Changing a nanobody against a plasmid stabilization protein

The binder covers a surface made of helices and a short stretch of strand on its target, a plasmid stabilization protein from Hyphomicrobiales. This surface mixes hydrophobic side chains with charged ones, mostly acidic.

Target sequence, possibly one domain of the protein: MIVVLTNEAKADLERIGDFIAADNPRRAETFIAELLDRCLRLAEMPQAYPLIPRYEQSGIRRRPYENYLVFYRVTQTRVEILHILNGAQDYESILFPQS

Starting nanobody: QVQLQESGGGLEQAGDSLRLSCAASGLFSSAFVMGWFRQAPGKEREFVAYINGSDGSTYYTNSVKGRFTISRDNAKNTVYLQMNSLKPEDTAVYYCARAWLASAFGAPEDVDYWGQGTQVTVSS

This is the structural model for those sequences.
Amino acid sequence: MIVVLTNEAKADLERIGDFIAADNPRRAETFIAELLDRCLRLAEMPQAYPLIPRYEQSGIRRRPYENYLVFYRVTQTRVEILHILNGAQDYESILFPQS
Amino acid sequence: QVQLQESGGGLEQAGDSLRLSCAASGLFSSAFVMGWFRQAPGKEREFVAYINGSDGSTYYTNSVKGRFTISRDNAKNTVYLQMNSLKPEDTAVYYCARAWLASAFGAPEDVDYWGQGTQVTVSS
């Protein structure tokens, strides 16, 4: 089973890295590598993390790391990383927009 | 934003050597794969070589194995392609490429960022 980053998740990683790099470029590099490693390891136990409460029918799961949540879904052949967002933001509006 | 700048292209005779460089700006991380693609006139852009940022492993298309060597200088955030025993068939625009490690890196669709390209011409 392979891990695939969506374009949205790639943009999220770049935004997170740029945010940290404004104050600490070395930490941005190590933290982004840590986040990616957590994404890649989801292939080991894809269903280890819970579905989003109240949105279980979406099939989207969340994996916490530090202040961030990795949002992903599992298909027959792959783990798709959908977004990586700060846990304090209104991520439900991003994931489940009303239109 | 990430910028990739290639240099080192030129005109060479068959059998000669040439080294291409690609300097990357922005975030440096072991989370990336970097490499080279090339596009000959009238043909599609094709994979040449890549280096895995995490473990340093390298991969080459069959037509360049044993002649080309990819390497990375992490301190300079620069990737090199040493091209030995050049052939007229190596004539192409060479593009530096970068992708997140979680993707396969063998087709143009896998690439997240491209350089502008540098021309390599090999005469017989």

Residues are numbered sequentially along each chain, not by an antibody scheme. At the start, the binder's CDR1 loop rests Leu27 on target Glu29 and Ala31 on target Leu36. In CDR3, Trp100 lies against target Leu5, Lys10, Leu13 and Ile32, while Ala102 touches Leu5, Asp112 forms a salt bridge with Lys10, and Tyr113 hydrogen-bonds to Glu14.

All structures and binding changes here come from computer prediction, with no laboratory measurement. Each mutant is made from, and compared with, the best design so far, called the parent. Changes always refer to the binder.

What does L27R do in CDR1?

Result: The modelled interaction stays about the same, and the parent is retained. Leu27 rested on target Glu29, whereas Arg27 forms a salt bridge with Asp18 and lies against Ala21. The binder's Phe28 gains contacts with target Gly17, Ala28 and Ile32, but its Ala31 leaves Leu36, so gains and losses may cancel.

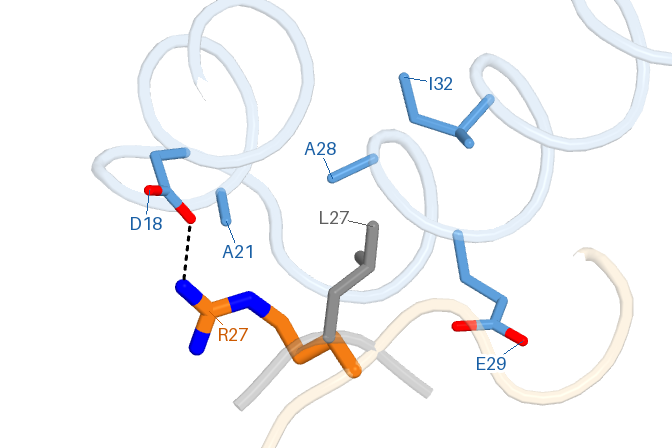
L27R near target Asp18, Ala21 and Glu29, with the old side chain gray, the new one orange and target residues blue. Dashes in these pictures mark polar contacts in a single prediction; the text counts only contacts that most of the models share.

How does L101D+A102L+S103T fare in CDR3?

Result: It is predicted to impair binding severely and is dropped. In the parent, Leu101 grazes target Leu36 and Leu40, Ala102 sits on Leu5, and Ser103 brushes Lys10. The mutant has no reliable placement. A charge beside leucines could be costly, but the three changes cannot be separated.

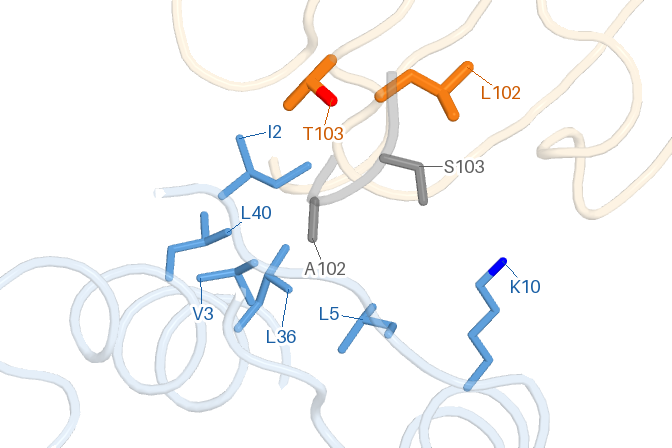
A102L+S103T overlaid on the parent's pose, near target Val3, Leu5 and Lys10.

What happens with S29V in CDR1?

Result: The modelled interaction gets stronger, and this mutant becomes the parent. Ser29 only skimmed target Glu29 and Ala33, and Val29 only skims Glu29, but the whole binder shifts. Its Phe28 gains target Gly17 and Ala28 and its Ser30 hydrogen-bonds to Glu29, while Ala31 leaves target Leu36 and Ala102 leaves Leu5. The benefit seems indirect, perhaps because branched valine restricts the loop's shape.

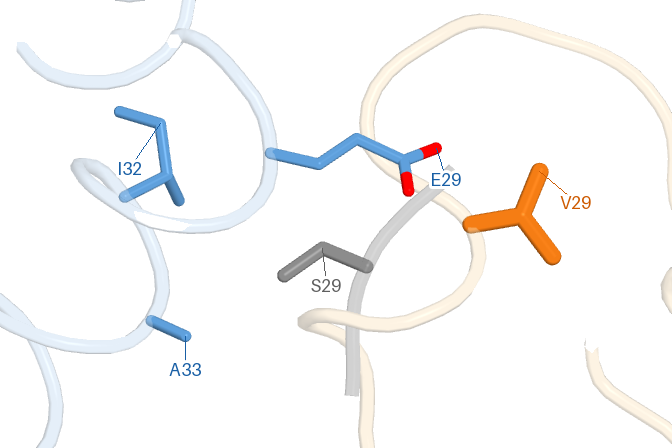
S29V beside target Glu29, Ile32 and Ala33.

What about A31E, in the same loop?

Result: Predicted binding is much weaker, so Ala31 stays. It lies against target Ala33, and with glutamate the model finds no convincing pose. A longer, negative side chain probably fits poorly at a close contact near the target's Glu29.

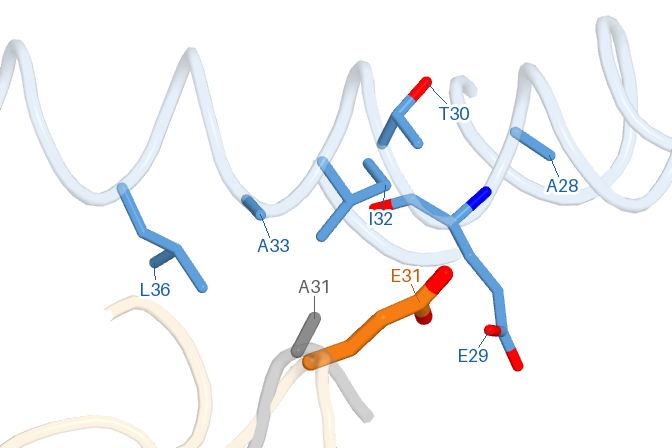
A31E overlaid on the parent's pose, near target Glu29, Ile32 and Ala33.

How does L101I+S103T+D112N affect the design?

Result: The modelled interaction weakens sharply, and the mutant is set aside. In this parent, Leu101 nestles against target Val3, Val4, Leu5 and Leu40, Ser103 hydrogen-bonds to the Val3 backbone, and Asp112 pairs with Lys10. The mutant's position is uncertain. Added branching near the strand or the lost charge could each contribute.

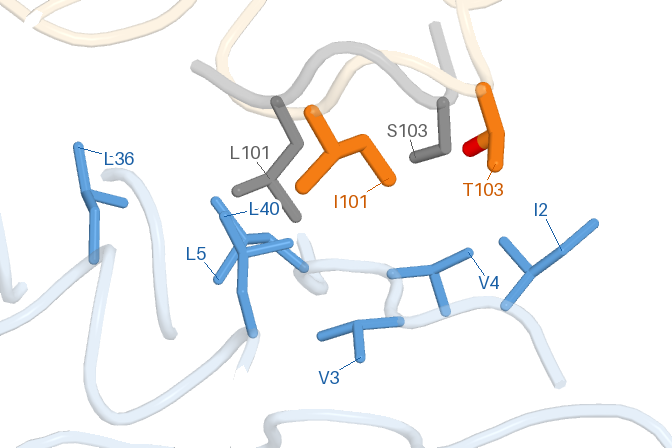
L101I+S103T overlaid on the parent's pose, near target Val3, Val4, Leu5 and Leu40.

What comes of L27I+F28L+D112K?

Result: These changes are predicted to impair binding greatly, leaving the parent in place. Leu27 hardly reaches target Asp18, but Phe28 covers Gly17, Ala28, Glu29 and Ile32. No dependable complex emerges. Losing the ring and placing a positive charge by target Lys10 are both plausible causes.

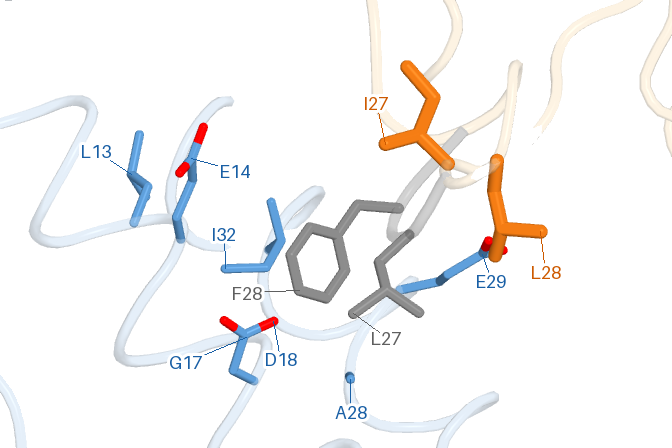
L27I+F28L overlaid on the parent's pose, near target Gly17, Asp18, Ala28 and Ile32.

What is the effect of W100M in CDR3?

Result: The modelled interaction becomes far weaker, and Trp100 is kept. Its rings span target Leu5, Lys10, Leu13, Glu14, Ile32 and Leu36, whereas the methionine mutant cannot be placed with confidence. Methionine is hydrophobic too, but is probably too narrow and flexible to cover this patch.

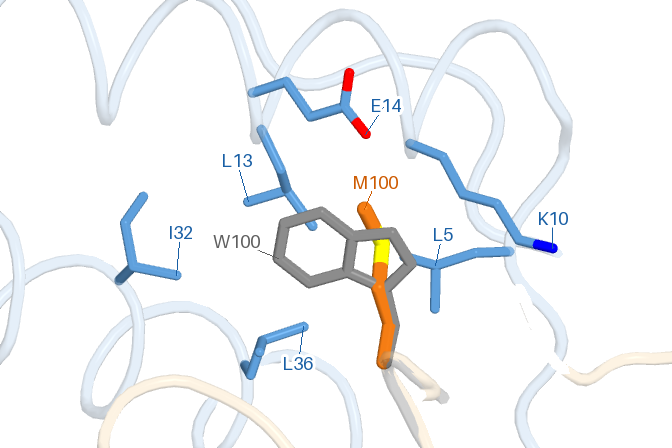
W100M among target Leu5, Lys10, Leu13, Glu14, Ile32 and Leu36.

And W100Q, at the same position?

Result: This is also predicted to impair binding heavily and is discarded, with no trustworthy pose. Glutamine can donate a hydrogen bond, as tryptophan can, but lacks its flat nonpolar face. Both replacements suggest that the target's leucines and isoleucine favor a broad ring system.

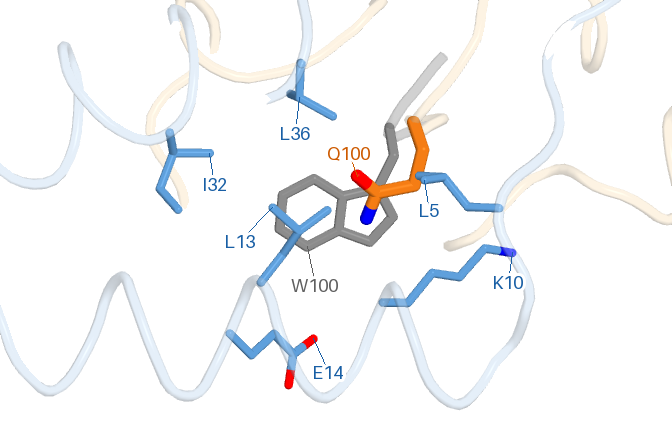
W100Q overlaid on the parent's pose, among target Leu5, Leu13, Ile32 and Leu36.

What does A102I+S103T+F105A do in CDR3?

Result: Predicted binding falls steeply, so the parent stands. Neither Ala102 nor Phe105 touches the target consistently, while Ser103 bonds to the backbone of target Val3. The mutant settles into no clear pose. Every mutant containing S103T has fared badly, but always alongside other changes, and an altered loop shape could equally be responsible.

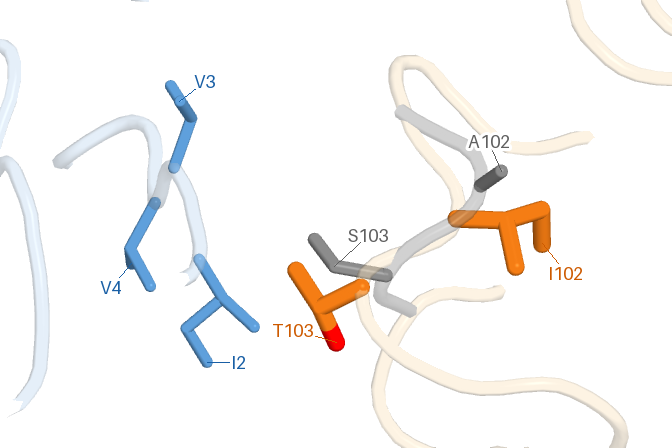
A102I+S103T beside target Ile2, Val3 and Val4.

How does F28N fare in CDR1?

Result: The modelled interaction gets much weaker, and Phe28 remains. With asparagine, the pose is no longer credible. The target's Gly17 and Ala28 are small enough to let a ring lie close against the helices, next to Ile32, and a short polar side chain probably cannot fill that space.

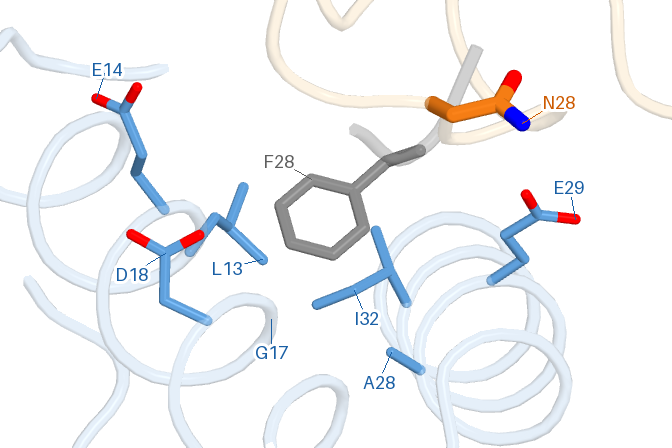
F28N near target Gly17, Ala28, Glu29 and Ile32.

What happens with D112Y in CDR3?

Result: A large loss of binding is predicted, and the change is not kept. Asp112 lies against target Lys10 in a salt bridge, while the tyrosine mutant has no well-defined position. Lost charge or added bulk could explain this.

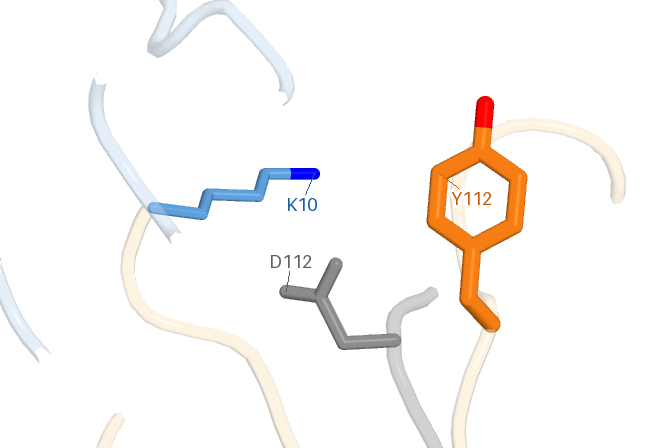
D112Y overlaid on the parent's pose, beside target Lys10.

What about L27R+F105R+P108V, across CDR1 and CDR3?

Result: The combination is predicted to improve binding and becomes the parent. Arg27 turns a faint contact with target Asp18 into a salt bridge. Positions 105 and 108 make no lasting target contact before or after. The binder's Leu101 gains target Leu36 and loses Val4, while the Ser103 hydrogen bond and the Asp112 salt bridge disappear, so neither appears indispensable. This mutant alone cannot show which change helps.

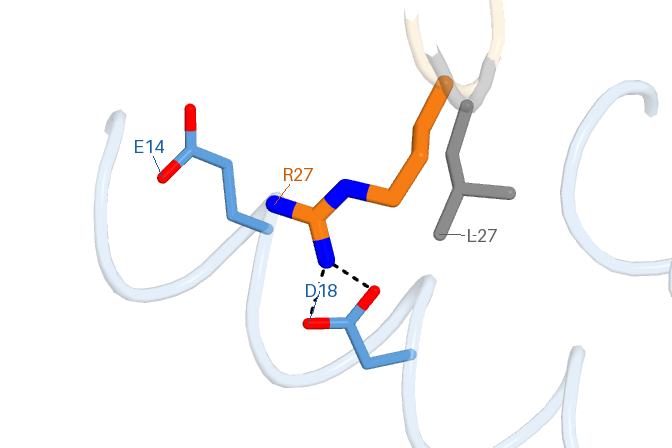
L27R beside target Glu14 and Asp18.

What does S54L do in CDR2?

Result: The modelled interaction is far weaker, so Ser54 stays. Serine only grazes target Ala33 and Asp37, whereas leucine presses on Ala33, Leu36 and Leu40. In the binder's CDR1, Phe28 takes over target Ile32 from Ala31, and Val29 and Ser30 gain backbone hydrogen bonds with target Glu29. These contacts look favorable and do not explain the loss.

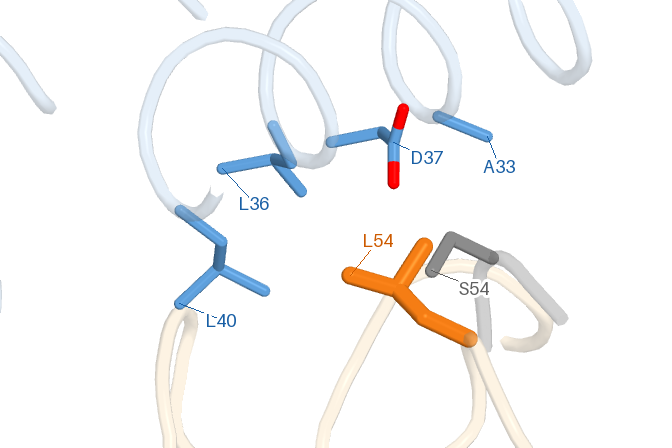
S54L near target Ala33, Leu36, Asp37 and Leu40.

How does F28I+S30E+S54E turn out?

Result: It is predicted to impair binding drastically and goes no further. The parent's Phe28 covers target Gly17, Asp18, Ala28 and Glu29, Ser30 hydrogen-bonds to Glu29, and Ser54 is near Asp37. The model cannot dock the mutant reliably. Losing the ring may combine with repulsion between the new glutamates and the target's acids.

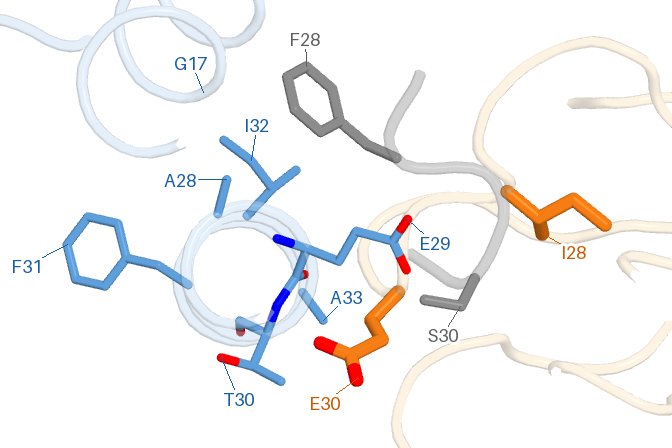
F28I+S30E overlaid on the parent's pose, near target Gly17, Ala28, Glu29 and Ile32.

What is the effect of S54V?

Result: The modelled interaction gets weaker, though less so than with leucine, and the parent is retained. Valine sits more firmly on target Ala33 than serine does, and the binder's Asp110 gains a salt bridge with target Lys10. Again the contacts leave the loss unexplained, but both replacements suggest that position 54 prefers a small or polar residue.

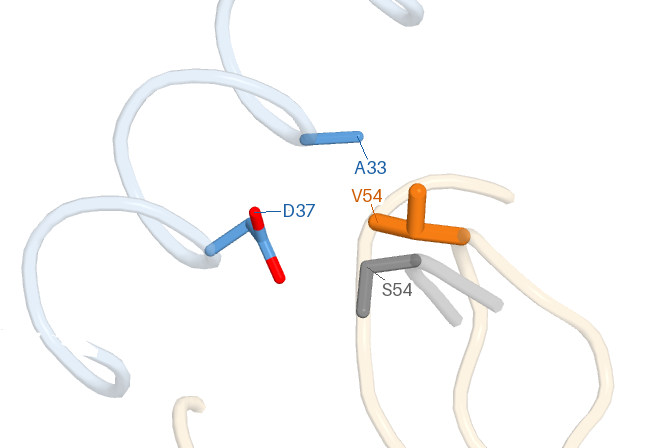
S54V beside target Ala33 and Asp37.

What happens when R27L restores the starting residue?

Result: Predicted binding weakens greatly, and Arg27 is kept. Leucine cannot form arginine's salt bridge with target Asp18, and the pose becomes unreliable. Arg27 therefore matters in this parent, although it made little difference in the starting design. Its value seems to depend on the rest of the binder.

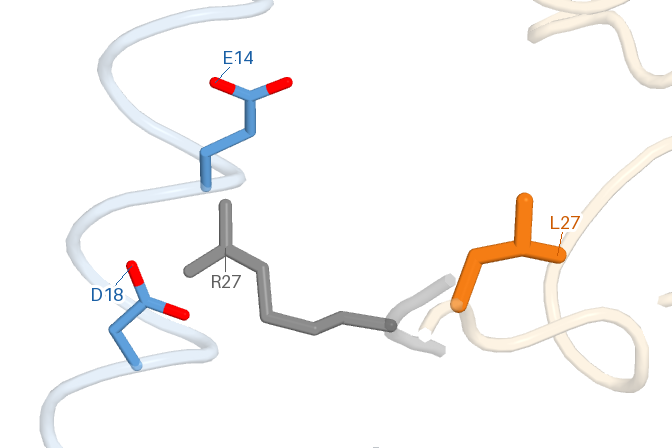
R27L beside target Glu14 and Asp18.

What comes of F28L+V29S+L101G?

Result: The modelled interaction is much weaker, with no secure pose, and the mutant is dropped. The changes remove the Phe28 ring, reverse S29V, and strip away the Leu101 side chain that covers target Val3, Leu5 and Leu36. Each could hurt, and their shares are unknown.

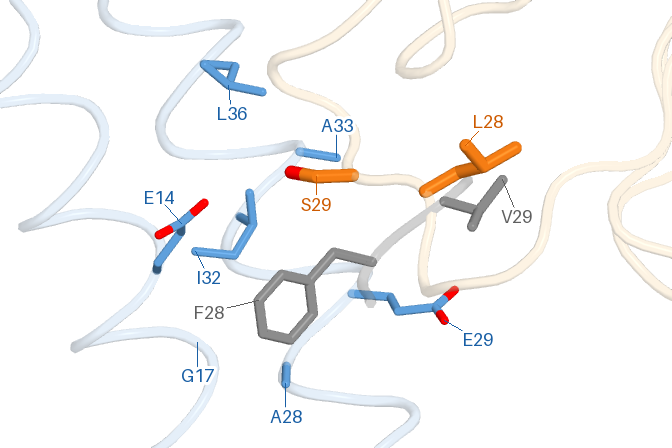
F28L+V29S overlaid on the parent's pose, near target Gly17, Ala28, Glu29 and Ile32.

What does N52R do in CDR2?

Result: It is predicted to improve binding and is carried forward. Asn52 scarcely reaches target Leu40, whereas Arg52 lies against it. Arginine's long carbon stem probably supplies the extra packing, as no salt bridge is seen for it.

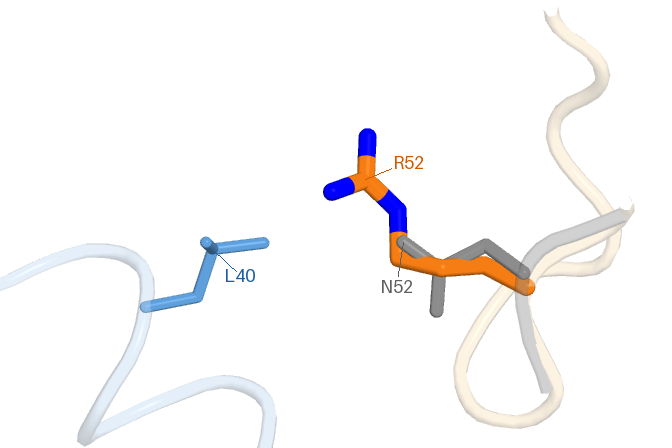
N52R beside target Leu40.

The best design overall carries L27R+S29V+N52R+F105R+P108V and is predicted to bind far better than the start, with a confidently modelled interface.

Final sequence: QVQLQESGGGLEQAGDSLRLSCAASGRFVSAFVMGWFRQAPGKEREFVAYIRGSDGSTYYTNSVKGRFTISRDNAKNTVYLQMNSLKPEDTAVYYCARAWLASARGAVEDVDYWGQGTQVTVSS

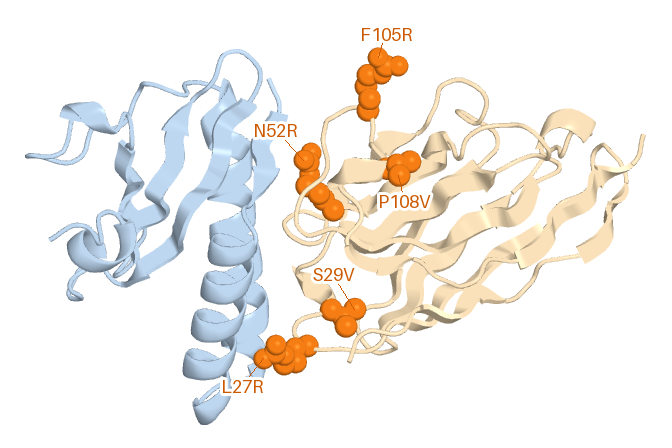
The final complex, with the target pale blue, the binder pale orange and side chains that differ from the start as orange spheres.

What does this target want from a binder?

The predictions favor two aromatic anchors: Trp100 on the patch around target Leu5, Leu13 and Leu36, and Phe28 over target Gly17 and Ala28. Hydrophobic Leu101 extends the cover to target Val3, though it was never changed alone. At the edges, they favor long, positive side chains, with Arg27 pairing with both target Glu14 and Asp18 in the final model and Arg52 reaching Leu40. Val29 seems to help indirectly, Ser30 hydrogen-bonds to target Glu29, and small Ala31 and Ser54 suit the approach to target Ala33.

The predictions argue against shrinking either aromatic anchor, putting leucine or valine at position 54 or tyrosine at 112, and adding negative charge opposite the helix bearing target Glu29 and Asp37. The binder's Asp55 still lies close to that Asp37, a possible repulsion that remains untested.